# Designing a helical minibinder against an actinomycete cupin

Target, a cupin from Actinomycetes (possibly one domain of the full protein): MPIHSKSFEEPDERRSPEKTTVDVVKLPGASVARITFQPGWRWSECIRPVVGGESCQVRHVGTLISGEMEVVHDDGAKAHVTRGIAYVIEPGHDAWVVGDEPVVGLEFESQAAETYAKG

Starting minibinder, 63 residues: QNYEGWTAEEMLERERRMVERNGLDESVFDFEKRLYDEYKRTGDPKVLEKMREALEFLSLFFN

In silico complex, binder last:
């Protein structure tokens, strides 16, 4: 079957730490996460209590559907991310929601791409 | 990934594979390693649950 689809309303995994919902849909050779952050969200306040560490070590590839975030990397680099911006955020960062609107983003992971990179 | 019923040793091995598979610095999981050491020292099931919650969340983002 060359076409596969699944709704984020029936996610394969869901986790909801403080001010956060992550819905993961797993597809053949790919994973897509819908991430929702409420106003007042900050990684170091909302996620660090669960996972530990001084900063987020996840590499993010994604885009925002709505809302606005600020991101700061451990080396001092900064970015503002808003609706319609695609991003790669390297490990070693903190981030927070700006303003009173929730942030909704989509993040992507491909198993095939990683396999070829290691080959 | 749901780790319900997993031993602390099984979760630590899964963590080690995450580090290897994703090319992470091993320090990324220092907090979870401290939880493992505390659990082995105390046997406190609340510590094991914290370790599980941390690894379950991280597994959403690492293969």
């Amino acid at each position: 079957m060359p076409i596969h689809s699944k709704s984020f309303e029936e996610p394969d995994e869901r986790r909801s730490p403080e001010k956060t919902t992550v819905d993961v849909v797993k597809l053949p050779g790919a994973s897509v996460a819908r991430i929702t952050f409420q106003p007042g969200w900050r990684w170091s306040e909302c996620i660090r209590p669960v996972v530990g560490g001084e900063s987020c070590q996840v590499r993010h590839v994604g885009t925002l559907i709505s809302g606005e975030m600020e991101v700061v990397h451990d080396d001092g680099a900064k970015a503002h991310v808003t609706r319609g911006i695609a991003y790669v955020i390297e490990p070693g960062h903190d981030a927070w929601v700006v303003g009173d609107e929730p942030v909704v983003g989509l993040e992507f992971e491909s198993q095939a791409a990683e396999t070829y990179a290691k080959g | 990934q749901n780790y319900e019923g997993w031993t602390a040793e099984e979760m630590l091995e899964r963590e080690r594979r995450m580090v290897e598979r994703n090319g992470l610095d091993e320090s990324v999981f220092d907090f979870e390693k401290r939880l493992y050491d505390e659990y082995k020292r105390t046997g406190d099931p609340k510590v094991l649950e914290k370790m599980r919650e941390a690894l379950e969340f991280l597994s959403l983002f690492f293969n």

The site on the target takes in strand residues E13, R15, V22, V24 and K26, helical residues I47 through V51 and E114, and loop residues P17, G52, G53, E54, Q57 and V58.

All structures here are predictions, and each verdict on binding comes from scoring a modelled interface rather than from measurement. Every step makes one or more substitutions in the incumbent, the best binder so far. The first incumbent is the starting design, which cannot be placed reliably on the target.

## The chain ends and helix 3

Step 1 combines E56L in binder helix 3 with F62L and N63E in the C-terminal tail, and the variant is inferior by the score. It removes an acid from the helix, adds one at the terminus and gives up an aromatic ring. Neither design has a dependable pose, so contacts cannot explain the difference. The starting design stays.

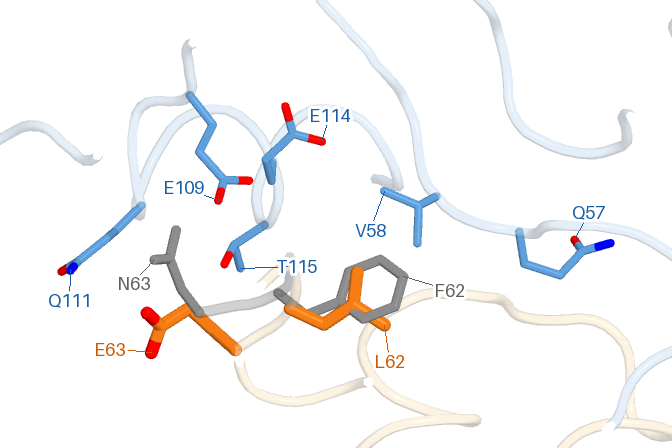
N63E and F62L near target Q57, V58 and E114, with old side chains gray, new ones orange and target residues blue. These views use one predicted model apiece and draw its polar contacts as dashes; some don't hold up in repeat predictions, and the text doesn't count them.

Step 2 pairs Q1D at the N-terminus with F57Y in helix 3. Predicted affinity increases, and both are carried forward. The binder now has a defined pose, in which Y57 rests against target P17, I47 and V51, a nonpolar patch that suits an aromatic ring. Binder D1 makes backbone hydrogen bonds to target E13 and R15 and a salt bridge with K26, though it also sits near the like charge of E13. This step cannot divide the credit between the two substitutions.

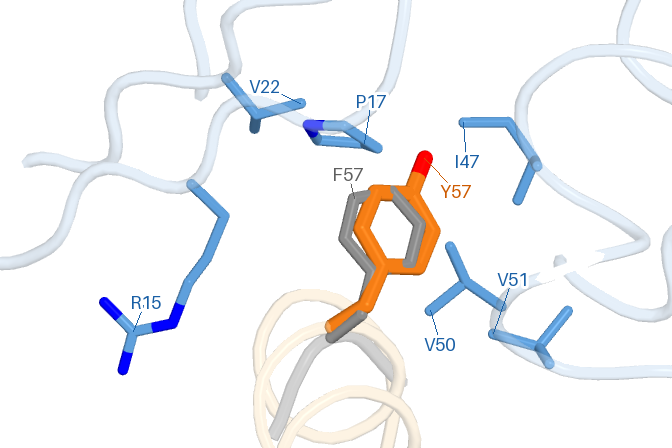
F57Y among target R15, P17, V22, I47, V50 and V51.

## Helix 2, the loop before it and the C-terminal end

Step 3 tries F31S in helix 2 with N63S in the tail, and scores far below the incumbent. Binder F31 had been lying against target V51 and G52, and N63 against target E114. With both shortened to serine, the pose becomes uncertain. Glycine leaves backbone exposed for a flat ring to cover, so losing F31 is a plausible cause, but N63S may contribute. Neither is kept.

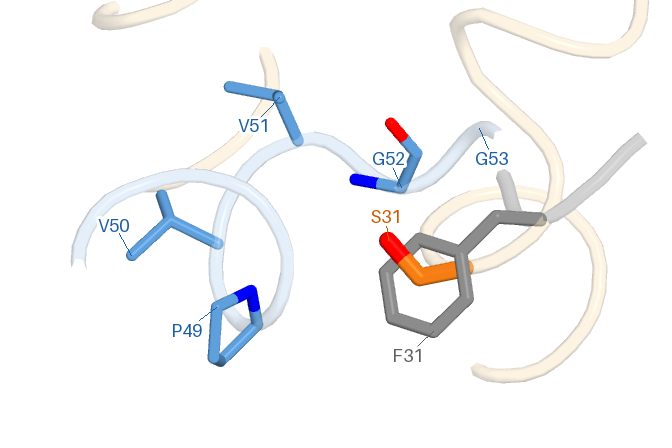
F31S beside the target stretch from P49 to G53.

Step 4 is L60T alone, in helix 3, and it is predicted to destabilize the complex severely. In the incumbent, L60 lies across target E13, R15, V22 and V24, where two valines and the aliphatic stems of two charged residues offer a greasy surface. The variant has no reliable placement. Threonine is shorter, more polar and less comfortable in a helix, so it probably cannot cover those strands as leucine does. L60 stays.

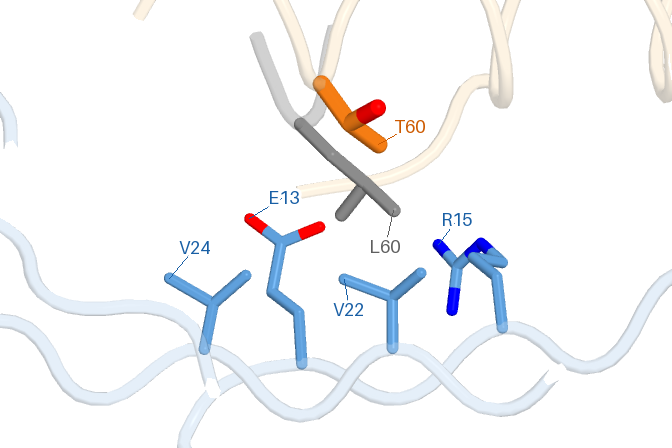
L60T overlaid on the incumbent's pose, with target E13, R15, V22 and V24.

Step 5 makes L24F in the loop before helix 2. Predicted affinity decreases sharply, and the substitution is dropped. Binder L24 only grazes target Q57, yet with phenylalanine there the binder cannot be docked with confidence. So light a contact does not explain the loss; the larger ring may disturb the binder's own loop.

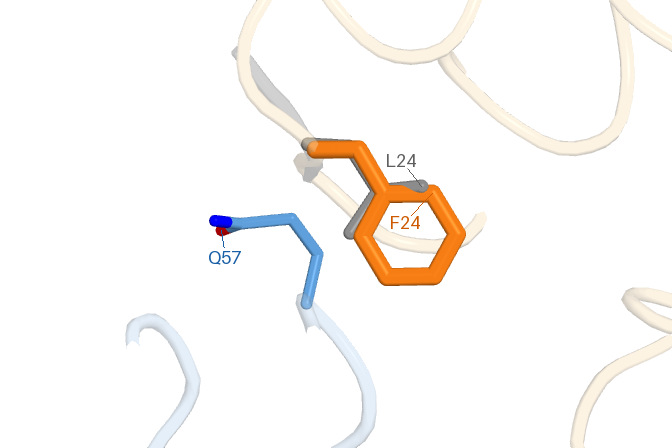
L24F overlaid on the incumbent's pose, next to target Q57.

Step 6 brings together E32P, F61M and F62L, which underperform badly in silico and are discarded. Binder E32 had only brushed target V51, while F61 leaned on target V22 and V58, and F62 on Q57 and V58. No trustworthy pose remains. Proline removes a backbone hydrogen-bond donor from helix 2, and the other substitutions strip two rings from around V58. Either could be enough.

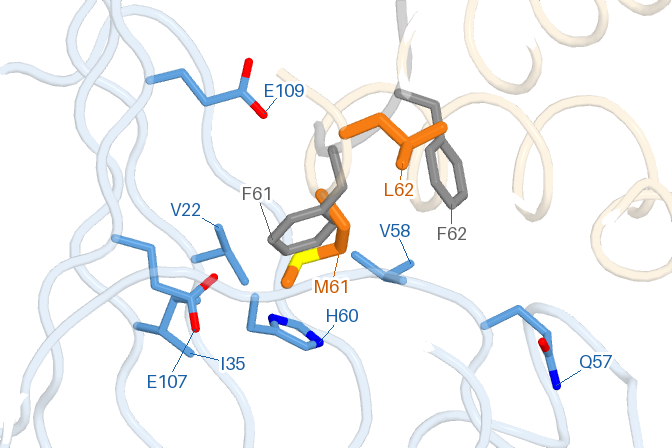
F61M and F62L near target V22, Q57 and V58.

## Helix 3 beside target V50 and R15

Step 7 introduces E53M in helix 3. It scores above the incumbent and replaces it. Methionine might suit a neighboring valine better than glutamate does, but both only skim target V50, and the contact changes occur elsewhere. Binder S27 now meets target G53 and hydrogen bonds to the backbone of E54, and binder F31 extends to V50. Meanwhile binder D1 loses its salt bridge to target K26, V28 leaves Q57, and F61 leaves V22. The gain may reflect a small shift in how the binder sits.

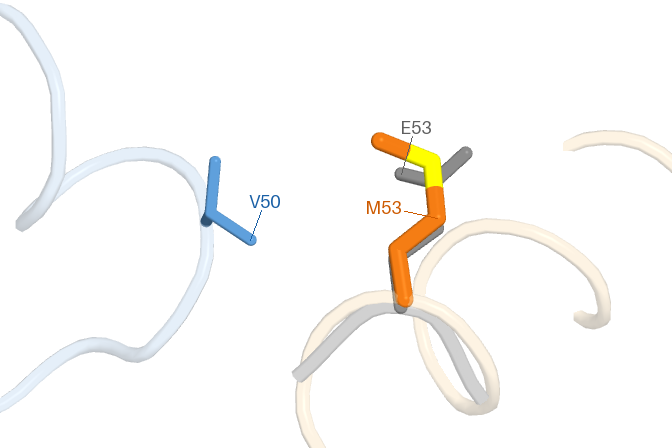
E53M next to target V50.

Step 8, E56K with F62M, is far inferior by the score and is not retained. Binder E56 had lain along target R15 and formed a salt bridge with it, while F62 covered target Q57 and V58. The variant has no settled pose. Lysine would put a positive charge beside arginine, making repulsion a reasonable suspect, although the loss of the F62 ring is an alternative.

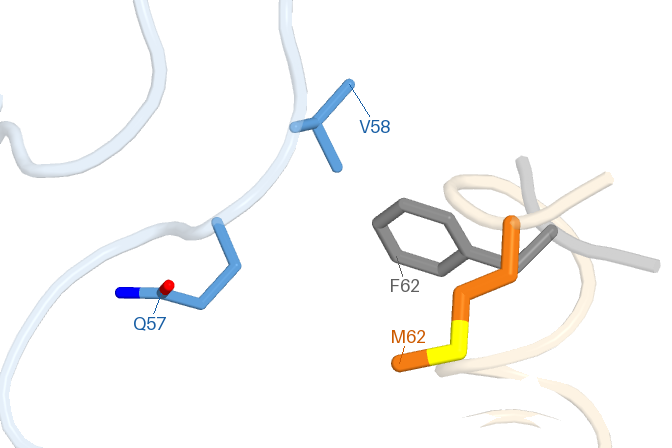
F62M overlaid on the incumbent's pose, with target Q57 and V58.

Step 9 adds K40E in helix 2 and reverts position 53 with M53E. The pair is predicted to stabilize the complex and becomes the incumbent. Position 40 has no persistent target contact with either residue, and position 53 still just grazes target V50. Binder D1 is no longer close to the like charge of target E13, which may help, but local contacts offer no explanation. Methionine at 53 is evidently dispensable in this background.

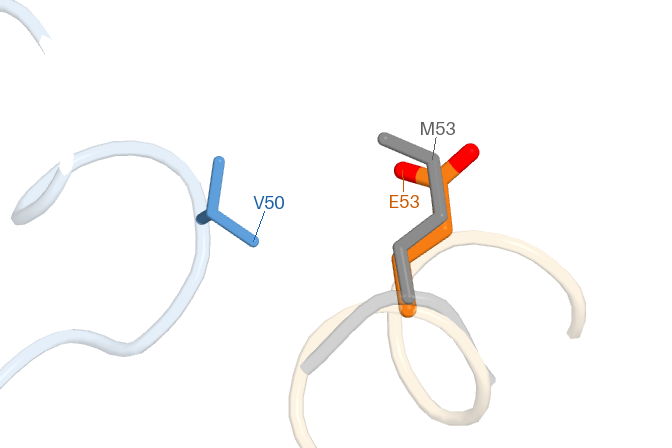
M53E next to target V50.

## The binder face around target V51

Step 10 tests F31A by itself, and predicted affinity decreases. The phenylalanine had covered target V50, V51 and G52, whereas alanine makes only glancing contact with V51 and G52. The pose survives, with binder D1 regaining a backbone hydrogen bond to target R15 and again approaching E13. This single substitution suggests that the ring at 31 contributes by burying nonpolar surface that a methyl group cannot reach. F31 stays.

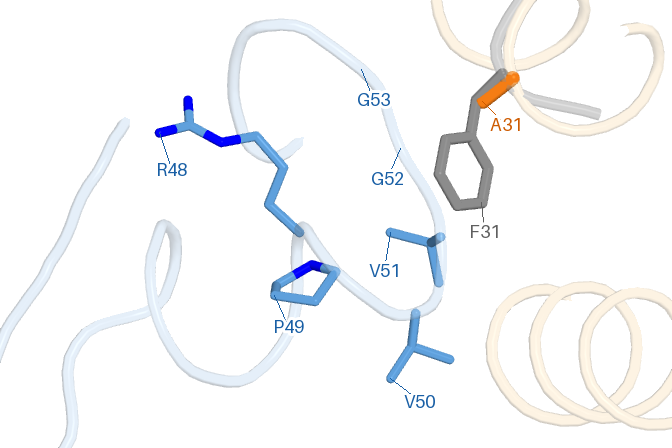
F31A beside the target stretch from R48 to G53.

Step 11 is the lone reversion Y57F, which scores far below the incumbent. Binder Y57 touches target P17, I47 and V51, and phenylalanine keeps those contacts while adding R15 and V22. The contacts therefore do not account for the drop, and no hydrogen bond from the tyrosine hydroxyl to the target is evident. Tyrosine is favored in this background and is kept. Touching more residues need not make a better predicted interface.

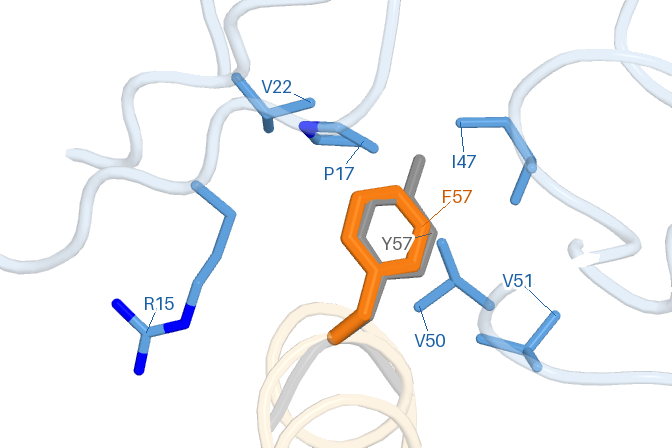
Y57F among target R15, P17, V22, I47 and V51.

Step 12 combines D1Q, K50R and Y57F, and is predicted to destabilize the complex greatly. Binder D1 had a backbone hydrogen bond to target E13, K50 in helix 3 had no lasting contact, and Y57 sat on its nonpolar patch. The variant's placement is unreliable. Y57F alone was already costly in this incumbent, so the result says little about the other two substitutions. All three are dropped.

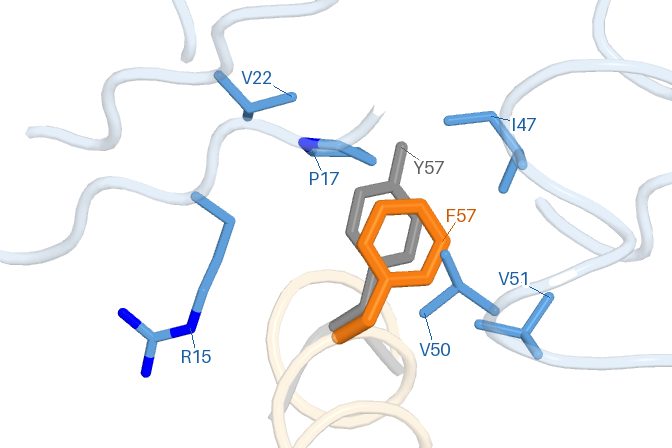
Y57F overlaid on the incumbent's pose, with target P17, I47 and V51.

Step 13 puts A54P in helix 3 alongside F62M. The variant underperforms by a wide margin in silico and is set aside. Binder A54 had lightly touched target V50 and V51, and F62 had rested on Q57 and V58; now no clear pose emerges. A mid-helix proline could distort the segment carrying E56, Y57 and L60. However, F62M also featured in step 8, so proline cannot be assigned all the blame.

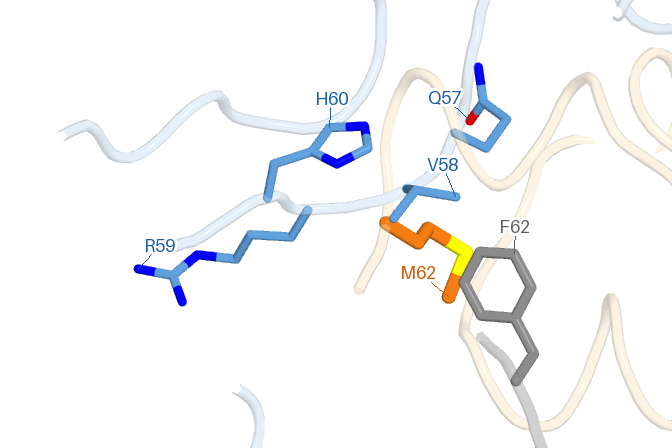
F62M overlaid on the incumbent's pose, near target Q57, V58, R59 and H60.

Step 14 makes F31I, E56D and L60M. Predicted affinity decreases steeply, leaving the incumbent in place. Each substitution preserves general character, but all three alter established contacts: binder F31 with target V50 through G52, E56 with R15, and L60 with E13, R15 and V22. The pose is no longer well defined. Isoleucine lacks a flat face, aspartate has less reach and methionine is more flexible, so shape may matter here, though the effects cannot be separated.

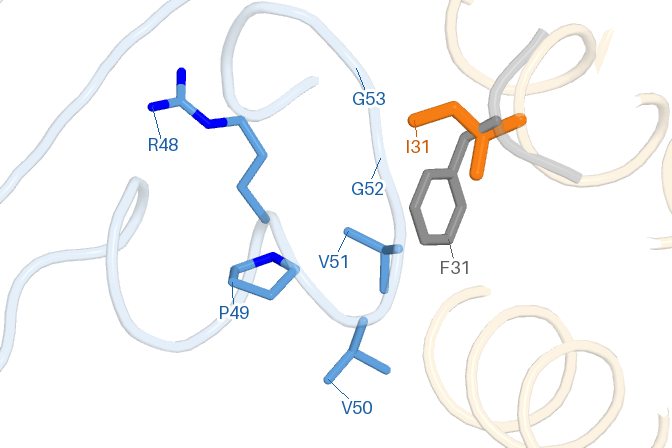
F31I beside target V50, V51 and G52.

## The periphery and the face of helix 3

Step 15 groups T7S in the N-terminal loop, E38D in helix 2 and K50R in helix 3. This variant outperforms the incumbent in silico, and all three are carried forward. Positions 7 and 38 have no consistent target contact before or after, while the new R50 just reaches target P49. Binder D1 gains a backbone hydrogen bond to target R15 but returns to the vicinity of E13's negative charge. These modest changes do not clearly explain the gain or single out a substitution.

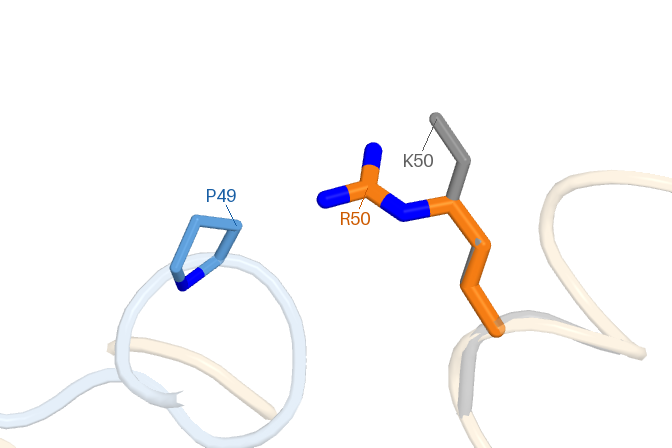
K50R next to target P49.

Step 16 applies E56S, L58F and L60W, all in helix 3, and is markedly inferior by the score. Binder E56 had paired with target R15, L58 had contacted V51, and L60 had spanned E13, R15, V22 and V24. The model can no longer position the binder reliably. Serine cannot form the salt bridge, and the two bulky rings may overfill spaces that fit leucine. None is kept.

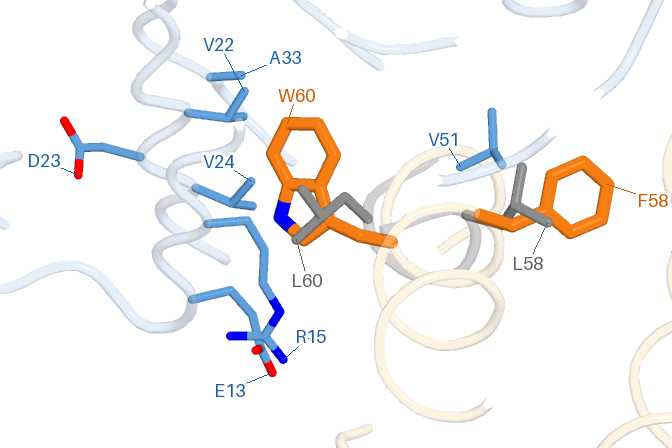
L60W and L58F overlaid on the incumbent's pose, with target E13, R15, V22, V24 and V51.

Step 17 tries D1Q, E32Y and Y57F. It scores about level with the incumbent, which stays. Binder Q1 makes backbone hydrogen bonds to target E13 and R15, without the like-charge pairing that D1 had with E13. Position 32 makes no regular contact as either glutamate or tyrosine. F57 again adds target R15 and V22 to the contacts tyrosine made. Since Y57F was so costly in step 11, its effect appears to depend on the surrounding sequence, and the hydroxyl is not a strict requirement.

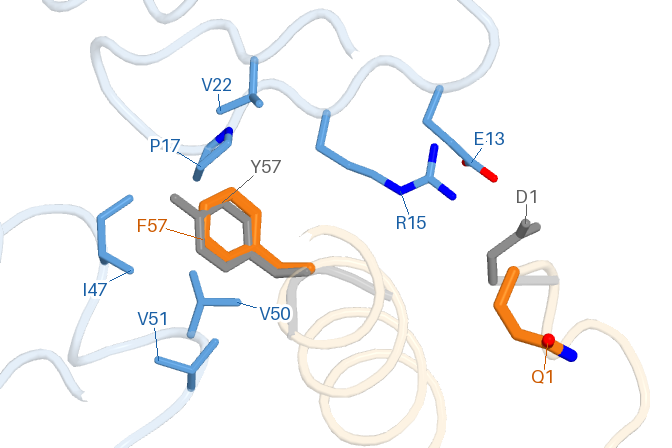
Y57F and D1Q near target E13, R15, P17, V22, I47 and V51.

## The whole interface

The best design overall comes from step 15: DNYEGWSAEEMLERERRMVERNGLDESVFDFEKRLYDDYERTGDPKVLERMREALEYLSLFFN

It differs from the start by Q1D, T7S, E38D, K40E, K50R and F57Y, scores far above it, and has a confidently predicted interface.

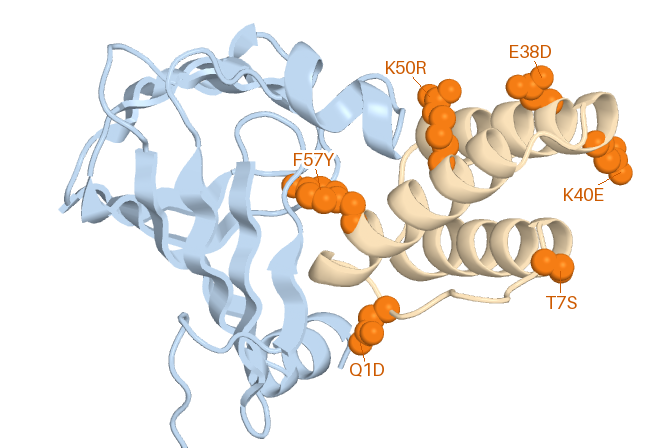
The final complex, with the target pale blue, the binder pale orange and side chains that differ from the start as orange spheres.

The predictions favor a binder that covers this cupin's nonpolar patches with well-fitted side chains. Single substitutions give the clearest support to phenylalanine at binder position 31, over target V50, V51 and G52, and leucine at 60, across the target strands. Position 57 suits an aromatic ring against target P17, I47 and V51, with tyrosine the safer choice.

Other preferences rest on contacts and combined substitutions. Binder L58 sits against target V51, F61 and F62 flank target V58, and glutamate at 56 supplies the counter-charge to target R15. At the edges, binder D25 and S27 hydrogen bond to the target's Q57 and E54, and the N-terminus makes backbone hydrogen bonds with either aspartate or glutamine.

The predictions argue against small side chains at 31, threonine at 60 and phenylalanine at 24. With less certainty, they also disfavor replacing E56, removing the C-terminal rings, enlarging L58 and L60, or putting proline in the contacting helices. The later gains come from positions with little or no target contact, so they offer weaker guidance than the residues that carry the modelled interface.